# Shaping an antibody interface against a biotin attachment protein

The target is a biotin attachment protein from Cellvibrionales, possibly a single domain of it.

Target: MSDELCPTEEDSGSIVLWILSDGAKINQGDIVAEFMVQKVTHELKAPASGILHIKLEPEIEAFKGDLLALILM

Starting antibody Fv: VH: EVQLQQSGAELVKPGASVKISCKASGYTFTDYFMNWVKQSRGKSLEWIGYIYIKSDYINYNQRFKGKATLTVDKSSSTAYIQLNSLTSEDSAVYYCARDPPFGETGMAYWGQGTSVTVSS VL: DIVMTQTTSSLSASLGDRVTISCRASQDVYDRLNWYQQKPDGTVKLLLYYASNLHSGVPSRFSGSGSGTDYSLTISNLEPEDIATYYCQQDVVLPATFGGGTKLEIK

A model of the two together, with the target as the first chain:
Amino acid sequence: MSDELCPTEEDSGSIVLWILSDGAKINQGDIVAEFMVQKVTHELKAPASGILHIKLEPEIEAFKGDLLALILM
Amino acid sequence: EVQLQQSGAELVKPGASVKISCKASGYTFTDYFMNWVKQSRGKSLEWIGYIYIKSDYINYNQRFKGKATLTVDKSSSTAYIQLNSLTSEDSAVYYCARDPPFGETGMAYWGQGTSVTVSS
Amino acid sequence: DIVMTQTTSSLSASLGDRVTISCRASQDVYDRLNWYQQKPDGTVKLLLYYASNLHSGVPSRFSGSGSGTDYSLTISNLEPEDIATYYCQQDVVLPATFGGGTKLEIK
Repeated sequence: MSDELCPTEEDSGSIVLWILSDGAKINQGDIVAEFMVQKVTHELKAPASGILHIKLEPEIEAFKGDLLALILM
Repeated sequence: EVQLQQSGAELVKPGASVKISCKASGYTFTDYFMNWVKQSRGKSLEWIGYIYIKSDYINYNQRFKGKATLTVDKSSSTAYIQLNSLTSEDSAVYYCARDPPFGETGMAYWGQGTSVTVSS
Repeated sequence: DIVMTQTTSSLSASLGDRVTISCRASQDVYDRLNWYQQKPDGTVKLLLYYASNLHSGVPSRFSGSGSGTDYSLTISNLEPEDIATYYCQQDVVLPATFGGGTKLEIK
């Protein structure tokens, strides 16, 4: 079973930095990345605990609902 | 009581392989990560990698790819590390260590360690 | 790799003392910093996780502090059983990496 990390803001944005590595063990609520929308940086939090599988590199535009990462459980 | 019982000390020749076991008891083996850690004499600890046993997902420290192979036998609740092409630099104590499943970080339970001595 | 530095390699103190062991990371580790105790016989135990959270069963005389790149382990009221080597470890960026260790001796 896996969960998806997706942007929730209506305006598009991009990953500034992945704080945790691809393959890292993460807990629900961990800050996993910084995401920028309209020049404001937001912390993205893990929606579930599991193994982080990063799917989107930094500086690539992402829209609400796009897949940023999978959390494998 | 959570226990990780490792196999005994190994004295081996260069170029050989060795397989160390780590038998787990006192918990549901498949619910946890099993890590392996190397400690050379007089040196710090080095993380080798983990296996998340529920999904058979393995993550290696790049420095140990090709050197170490992590496996498990779920039916016996045993994790293994195989070390190949041994040299004197592989002489160390090797630990298995269990992570908590989630909510905590760190490696909370460790085996007693297995000494590997590679002698020419 | 994130380099973890414990500049004090050994440290002597008296029973009942308070000691502080430092750990510096080469970059921010976002409080994903763990502390371990290794006894002379090789036994390893987790003391603290997430920089300051006490692992179950660890005496409250152990405490952690710090943020960013600078972290500390404090042991108050030293007891004979505290003779050990103490390691910090980050798990924010793989591979997980450990500090060089600080050996604590009781004089």

All structures and outcomes here come from modelling, and none from experiment. Antibody residues are marked HC (heavy chain) or LC (light chain) and numbered sequentially along each chain; unmarked residues are the target's.

The starting design covers the stretch from I19 to D30 and a patch around I51. HC F33, HC Y52 and HC Y57 gather on I51, HC D99 forms a salt bridge with K25, and LC R32 forms another with D30. CDR-L3 follows the loop around S21, while LC Y30 rests on I19. Each trial mutates the incumbent, the best design so far, and is compared with it.

## 1. LC Y50I

LC Y50I seems not to matter for predicted binding, and the incumbent stays. The CDR-L2 tyrosine hydrogen-bonds to N27 and D30, whereas isoleucine has no polar group and makes no lasting contact. Those bonds appear dispensable, perhaps because water can replace them.

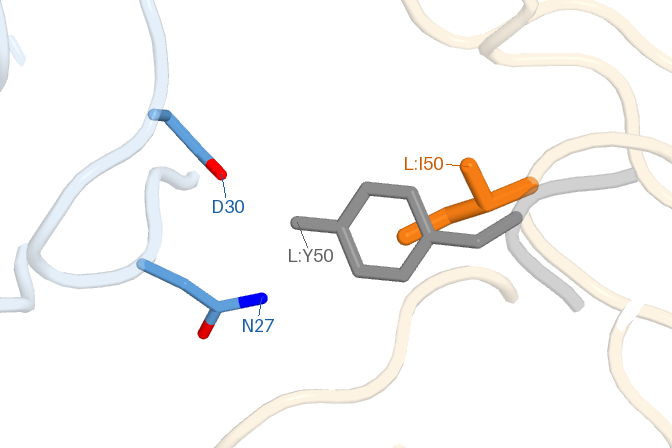
LC Y50I beside N27 and D30, with the old side chain gray, the new one orange and target residues blue. The close-ups each come from a single predicted structure, whose polar contacts are dashed; the text counts only contacts that most of the models share.

## 2. LC H55Y

The LC H55Y mutation greatly boosts predicted affinity and is carried forward. Neither histidine nor tyrosine at this CDR-L2 position makes steady contact with the target, so contacts do not explain the gain. An indirect effect on the neighbouring loops is possible.

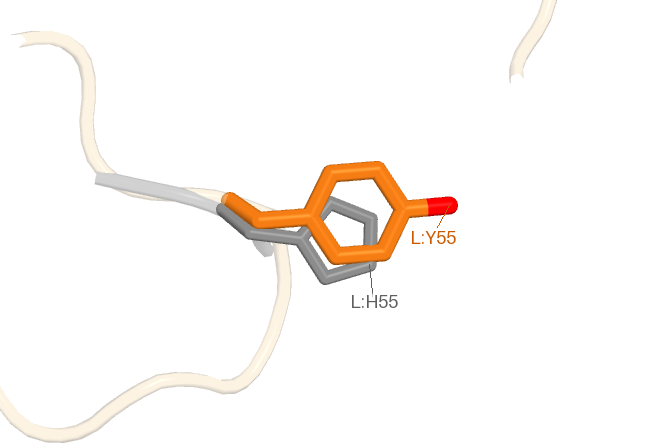
LC H55Y, with no target residue close enough to draw.

## 3. HC Y57H + HC F102M

Relative to the incumbent, HC Y57H + HC F102M reduces predicted binding. In CDR-H2, HC Y57 lies against I51 and L72 in the incumbent, but histidine reaches only I51. In CDR-H3, methionine keeps the phenylalanine's contact with S49 and loses G50. Broad rings may cover these surfaces better, though either mutation could be responsible.

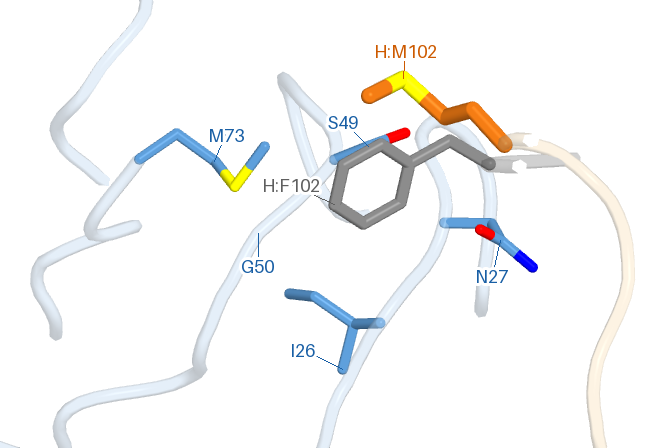
HC F102M with I26, N27, S49, G50 and M73.

## 4. HC N59I

The HC N59I variant is expected to engage the target about as strongly as the incumbent, which stays. The CDR-H2 asparagine only grazes D22 and G23. Isoleucine settles against G23, as does HC Y57, and HC Y50 gains a hydrogen bond to the K25 backbone. Extra contacts need not improve a design.

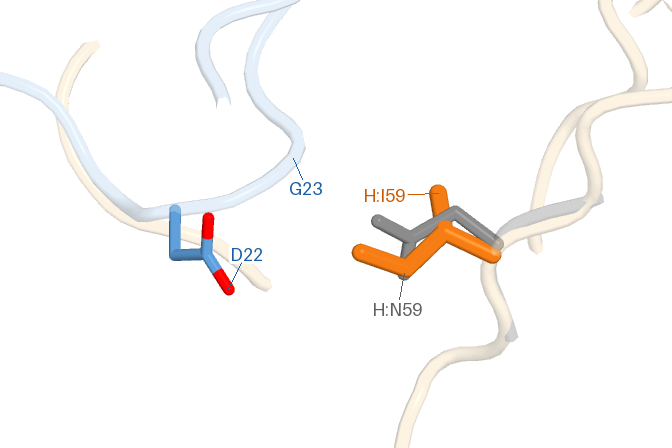
HC N59I beside D22 and G23.

## 5. HC Y50R + HC Y57R

HC Y50R + HC Y57R seems to hurt predicted binding badly. The variant cannot be placed reliably on the target, so its contacts are unknown. These CDR-H2 tyrosines supply a hydrogen bond to the G23 backbone and packing on I51 and L72, respectively. Positive charges plausibly suit a hydrophobic patch next to K25 poorly.

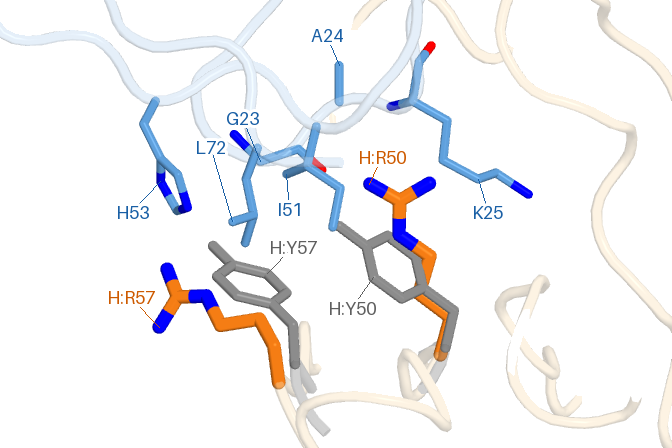
HC Y50R + HC Y57R laid onto the earlier design's pose, near G23, K25, I51 and L72.

## 6. LC R32G + LC L94W

Together, LC R32G + LC L94W severely compromise predicted affinity and leave no trustworthy pose. LC R32, in CDR-L1, leans on L20, hydrogen-bonds to the K25 backbone and pairs with D30; glycine has no side chain for this work. LC L94, in CDR-L3, fits against G23 and A24, where tryptophan may be too bulky. Their effects cannot be separated.

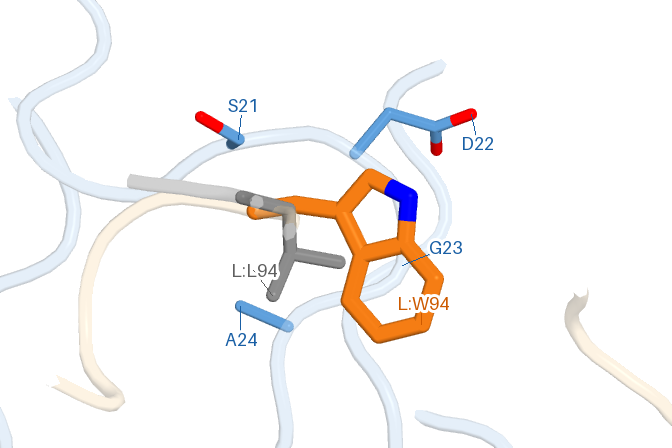
LC L94W with S21, D22, G23 and A24.

## 7. LC R32K + LC D91E

LC R32K + LC D91E does essentially nothing to predicted binding and is not kept. Lysine gives up the L20 packing but preserves the K25 backbone bond and the D30 salt bridge. In CDR-L3, glutamate brushes L20 as aspartate does, along with A24. A flexible positive side chain may be what matters at LC 32.

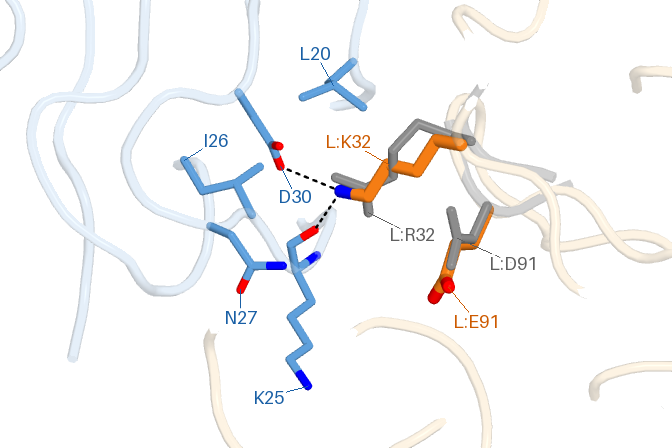
LC R32K + LC D91E with L20, K25, I26, N27 and D30.

## 8. LC Y50W

The LC Y50W variant is predicted to bind far less strongly than the incumbent. Tryptophan loses the hydrogen bonds to N27 and D30 and only skims D30. Since isoleucine loses them harmlessly, the likelier problem is fitting a larger ring into this space.

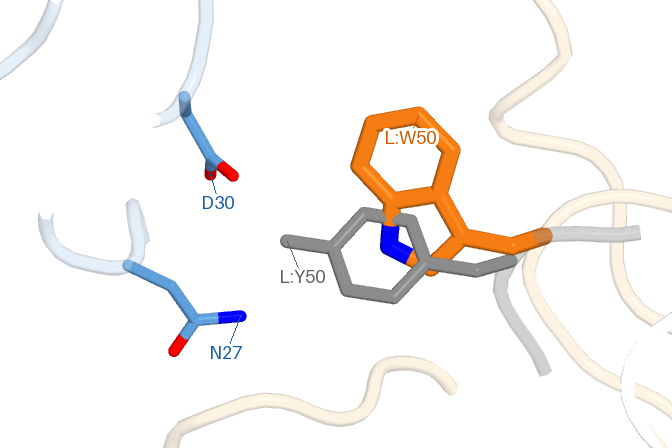
LC Y50W beside N27 and D30.

## 9. HC E104D + LC R32Y

HC E104D + LC R32Y appears very damaging to predicted binding. In CDR-H3, the backbone bond from HC 104 to N27 disappears. The new tyrosine contacts L20 and hydrogen-bonds to D30, but lacks the salt bridge and the K25 backbone bond. LC Y50 also releases N27 and D30, and LC L94 leaves A24. The polar network seems to loosen, through either mutation or both.

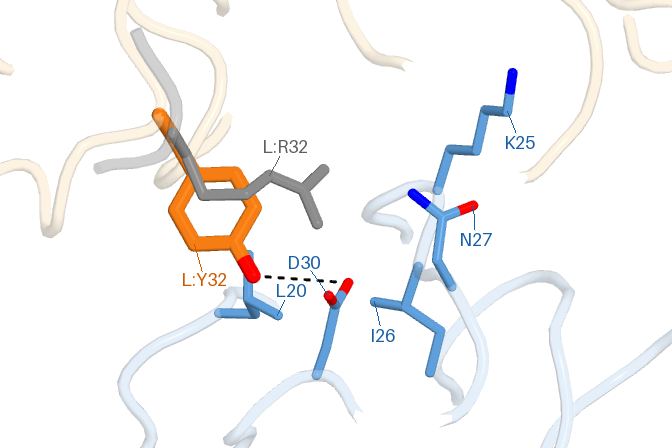
LC R32Y with L20, K25, I26, N27 and D30.

## 10. HC Y50L + LC L94E

The HC Y50L + LC L94E pair sharply lowers predicted affinity. Leucine cannot make the tyrosine's bond to G23 and loses steady contact. Glutamate retains the backbone bond from LC 94 to S21 but no longer packs on G23 and A24. Both changes loosen the hold on the same turn, and either may explain the loss.

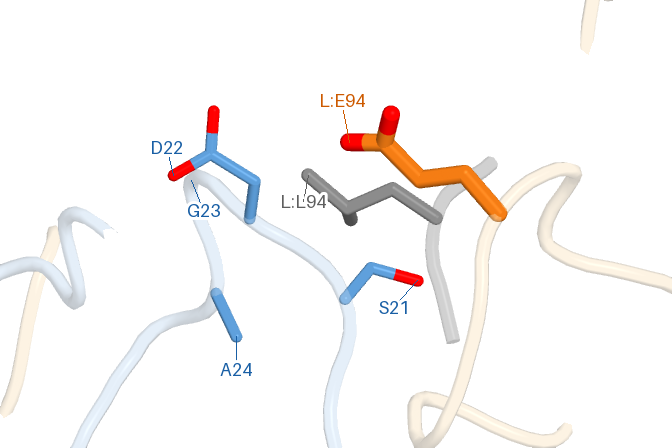
LC L94E with S21, D22, G23 and A24.

## 11. HC G103S

What HC G103S does to predicted binding is reduce it greatly. The CDR-H3 glycine hydrogen-bonds to N27 through its backbone, while serine makes only glancing contact. The loop probably needs glycine's small size or its freedom to adopt unusual backbone angles.

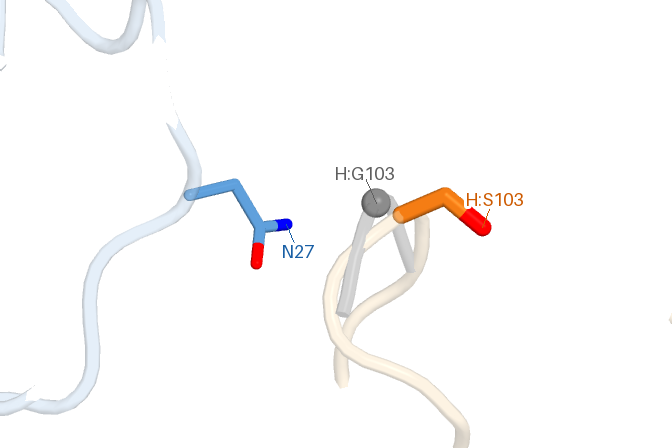
HC G103S beside N27.

## 12. HC D99E

The HC D99E variant is modelled as engaging the target less strongly than the incumbent. In these models, both acids at this CDR-H3 position only graze K25. HC N59 and HC E104 gain hydrogen bonds to G23 and K25, respectively, while LC R32 slips off L20. The longer side chain may shift the fit, but the contacts give no clear reason.

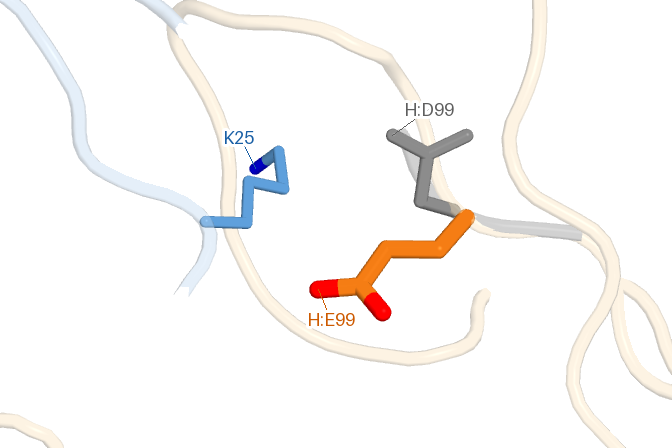
HC D99E beside K25.

## 13. HC Y50L + LC R32P

HC Y50L + LC R32P seems to hurt predicted binding severely, and no dependable pose emerges. Leucine lacks the hydroxyl that reaches G23. Proline offers no charge for D30 or hydrogen-bond donor for K25, and may distort CDR-L1. Again, the loss belongs to the pair.

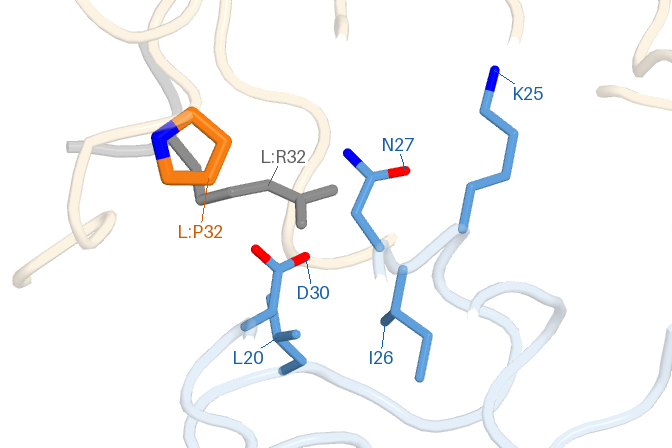
LC R32P laid onto the earlier design's pose, near L20, K25, N27 and D30.

## 14. HC K54P + HC P100A

HC K54P + HC P100A boosts predicted affinity, and both mutations join the incumbent. HC 54, in CDR-H2, has no steady target contact before or after. In CDR-H3, alanine makes a backbone hydrogen bond to K25 that proline does not. HC E104 also gains a backbone bond to K25, HC Y50 packs on I51, and LC V93 meets S21. Removing one proline may let CDR-H3 settle while adding the other stiffens CDR-H2, but neither is tested alone.

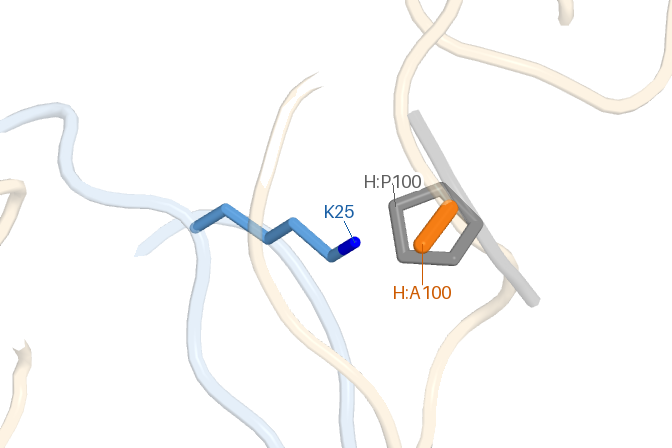
HC P100A beside K25.

## 15. HC S55Y + LC V92E

HC S55Y + LC V92E reduces predicted binding by a wide margin. In CDR-H2, serine merely brushes M73, whereas tyrosine packs on L72 and M73 and hydrogen-bonds to the M1 and M73 backbones. In CDR-L3, glutamate keeps valine's contacts with I19, L20 and S21. LC L94 gains packing on S21, but LC V93 loses it, HC Y50 leaves I51, and HC Y52 leaves M73. Displaced neighbours, or a charge against hydrophobic I19 and L20, may outweigh the additions.

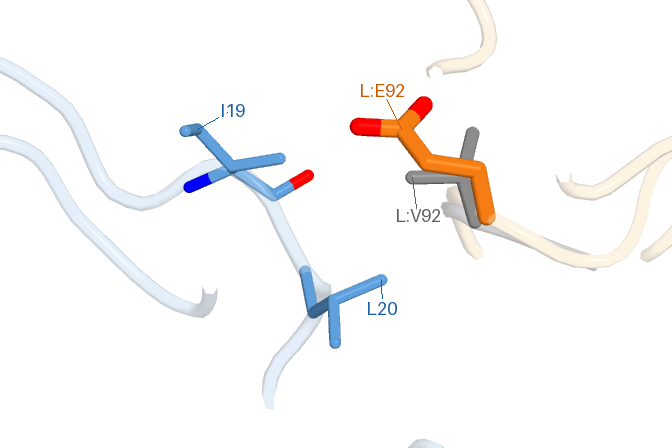
LC V92E against I19 and L20.

## 16. LC Y30R + LC A96Q

The LC Y30R + LC A96Q variant is expected to bind about as strongly as the incumbent, which stays. In CDR-L1, arginine keeps the tyrosine's packing on I19 and adds a salt bridge to E34, perhaps too exposed to count for much. LC 96, in CDR-L3, stays out of steady contact, while HC Y57 gains L72.

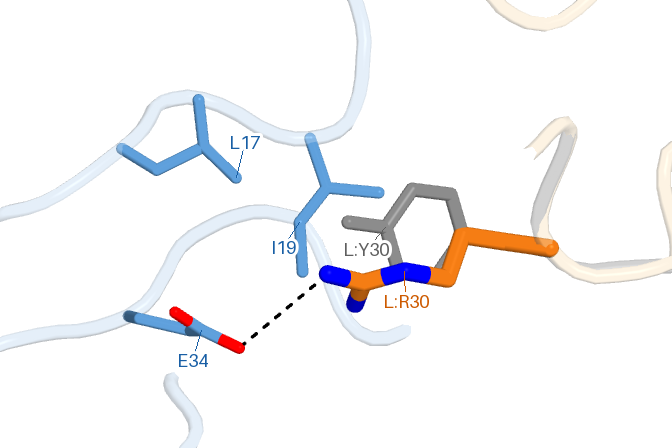
LC Y30R with L17, I19 and E34.

## The resulting design

The best design carries LC H55Y + HC K54P + HC P100A. Its predicted binding is far better than at the start, and its interface is modelled with confidence.

Final sequence: VH: EVQLQQSGAELVKPGASVKISCKASGYTFTDYFMNWVKQSRGKSLEWIGYIYIPSDYINYNQRFKGKATLTVDKSSSTAYIQLNSLTSEDSAVYYCARDAPFGETGMAYWGQGTSVTVSS VL: DIVMTQTTSSLSASLGDRVTISCRASQDVYDRLNWYQQKPDGTVKLLLYYASNLYSGVPSRFSGSGSGTDYSLTISNLEPEDIATYYCQQDVVLPATFGGGTKLEIK

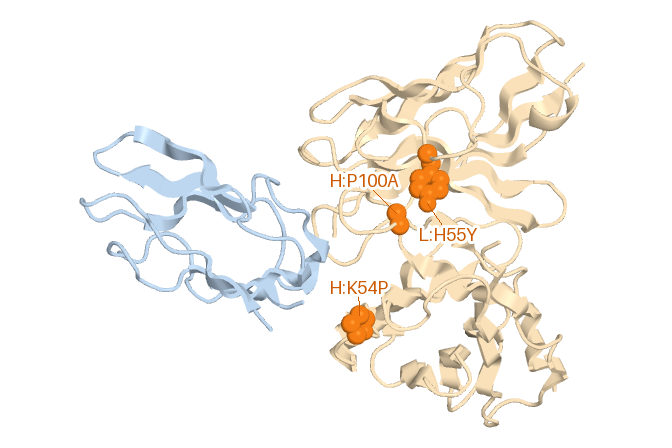
The final complex, with the target pale blue, the binder pale orange and side chains that differ from the start as orange spheres.

## What this target wants

The predictions favor aromatic rings around S49 to I51, supplied by HC F33, HC Y50, HC Y52, HC Y57 and HC F102, with the HC Y50 hydroxyl reaching G23. They favor arginine or lysine at LC 32 facing D30, and compact hydrophobic residues at LC 92 and LC 94 along I19 to A24. Much of this rests on paired mutations, and HC F33 and HC Y52 are never varied.

Around K25 and N27, the models prefer a CDR-H3 that offers backbone hydrogen bonds, with aspartate at HC 99, glycine at HC 103, and alanine at HC 100 alongside proline at HC 54. Tyrosine at LC 55 helps without steady target contact.

They argue against tryptophan at LC 50, serine at HC 103, glutamate at HC 99 and, less certainly, new charges at HC 50, HC 57, LC 92 and LC 94. HC 59, LC 30, LC 91 and LC 96 appear to tolerate the changes tried, with no predicted gain.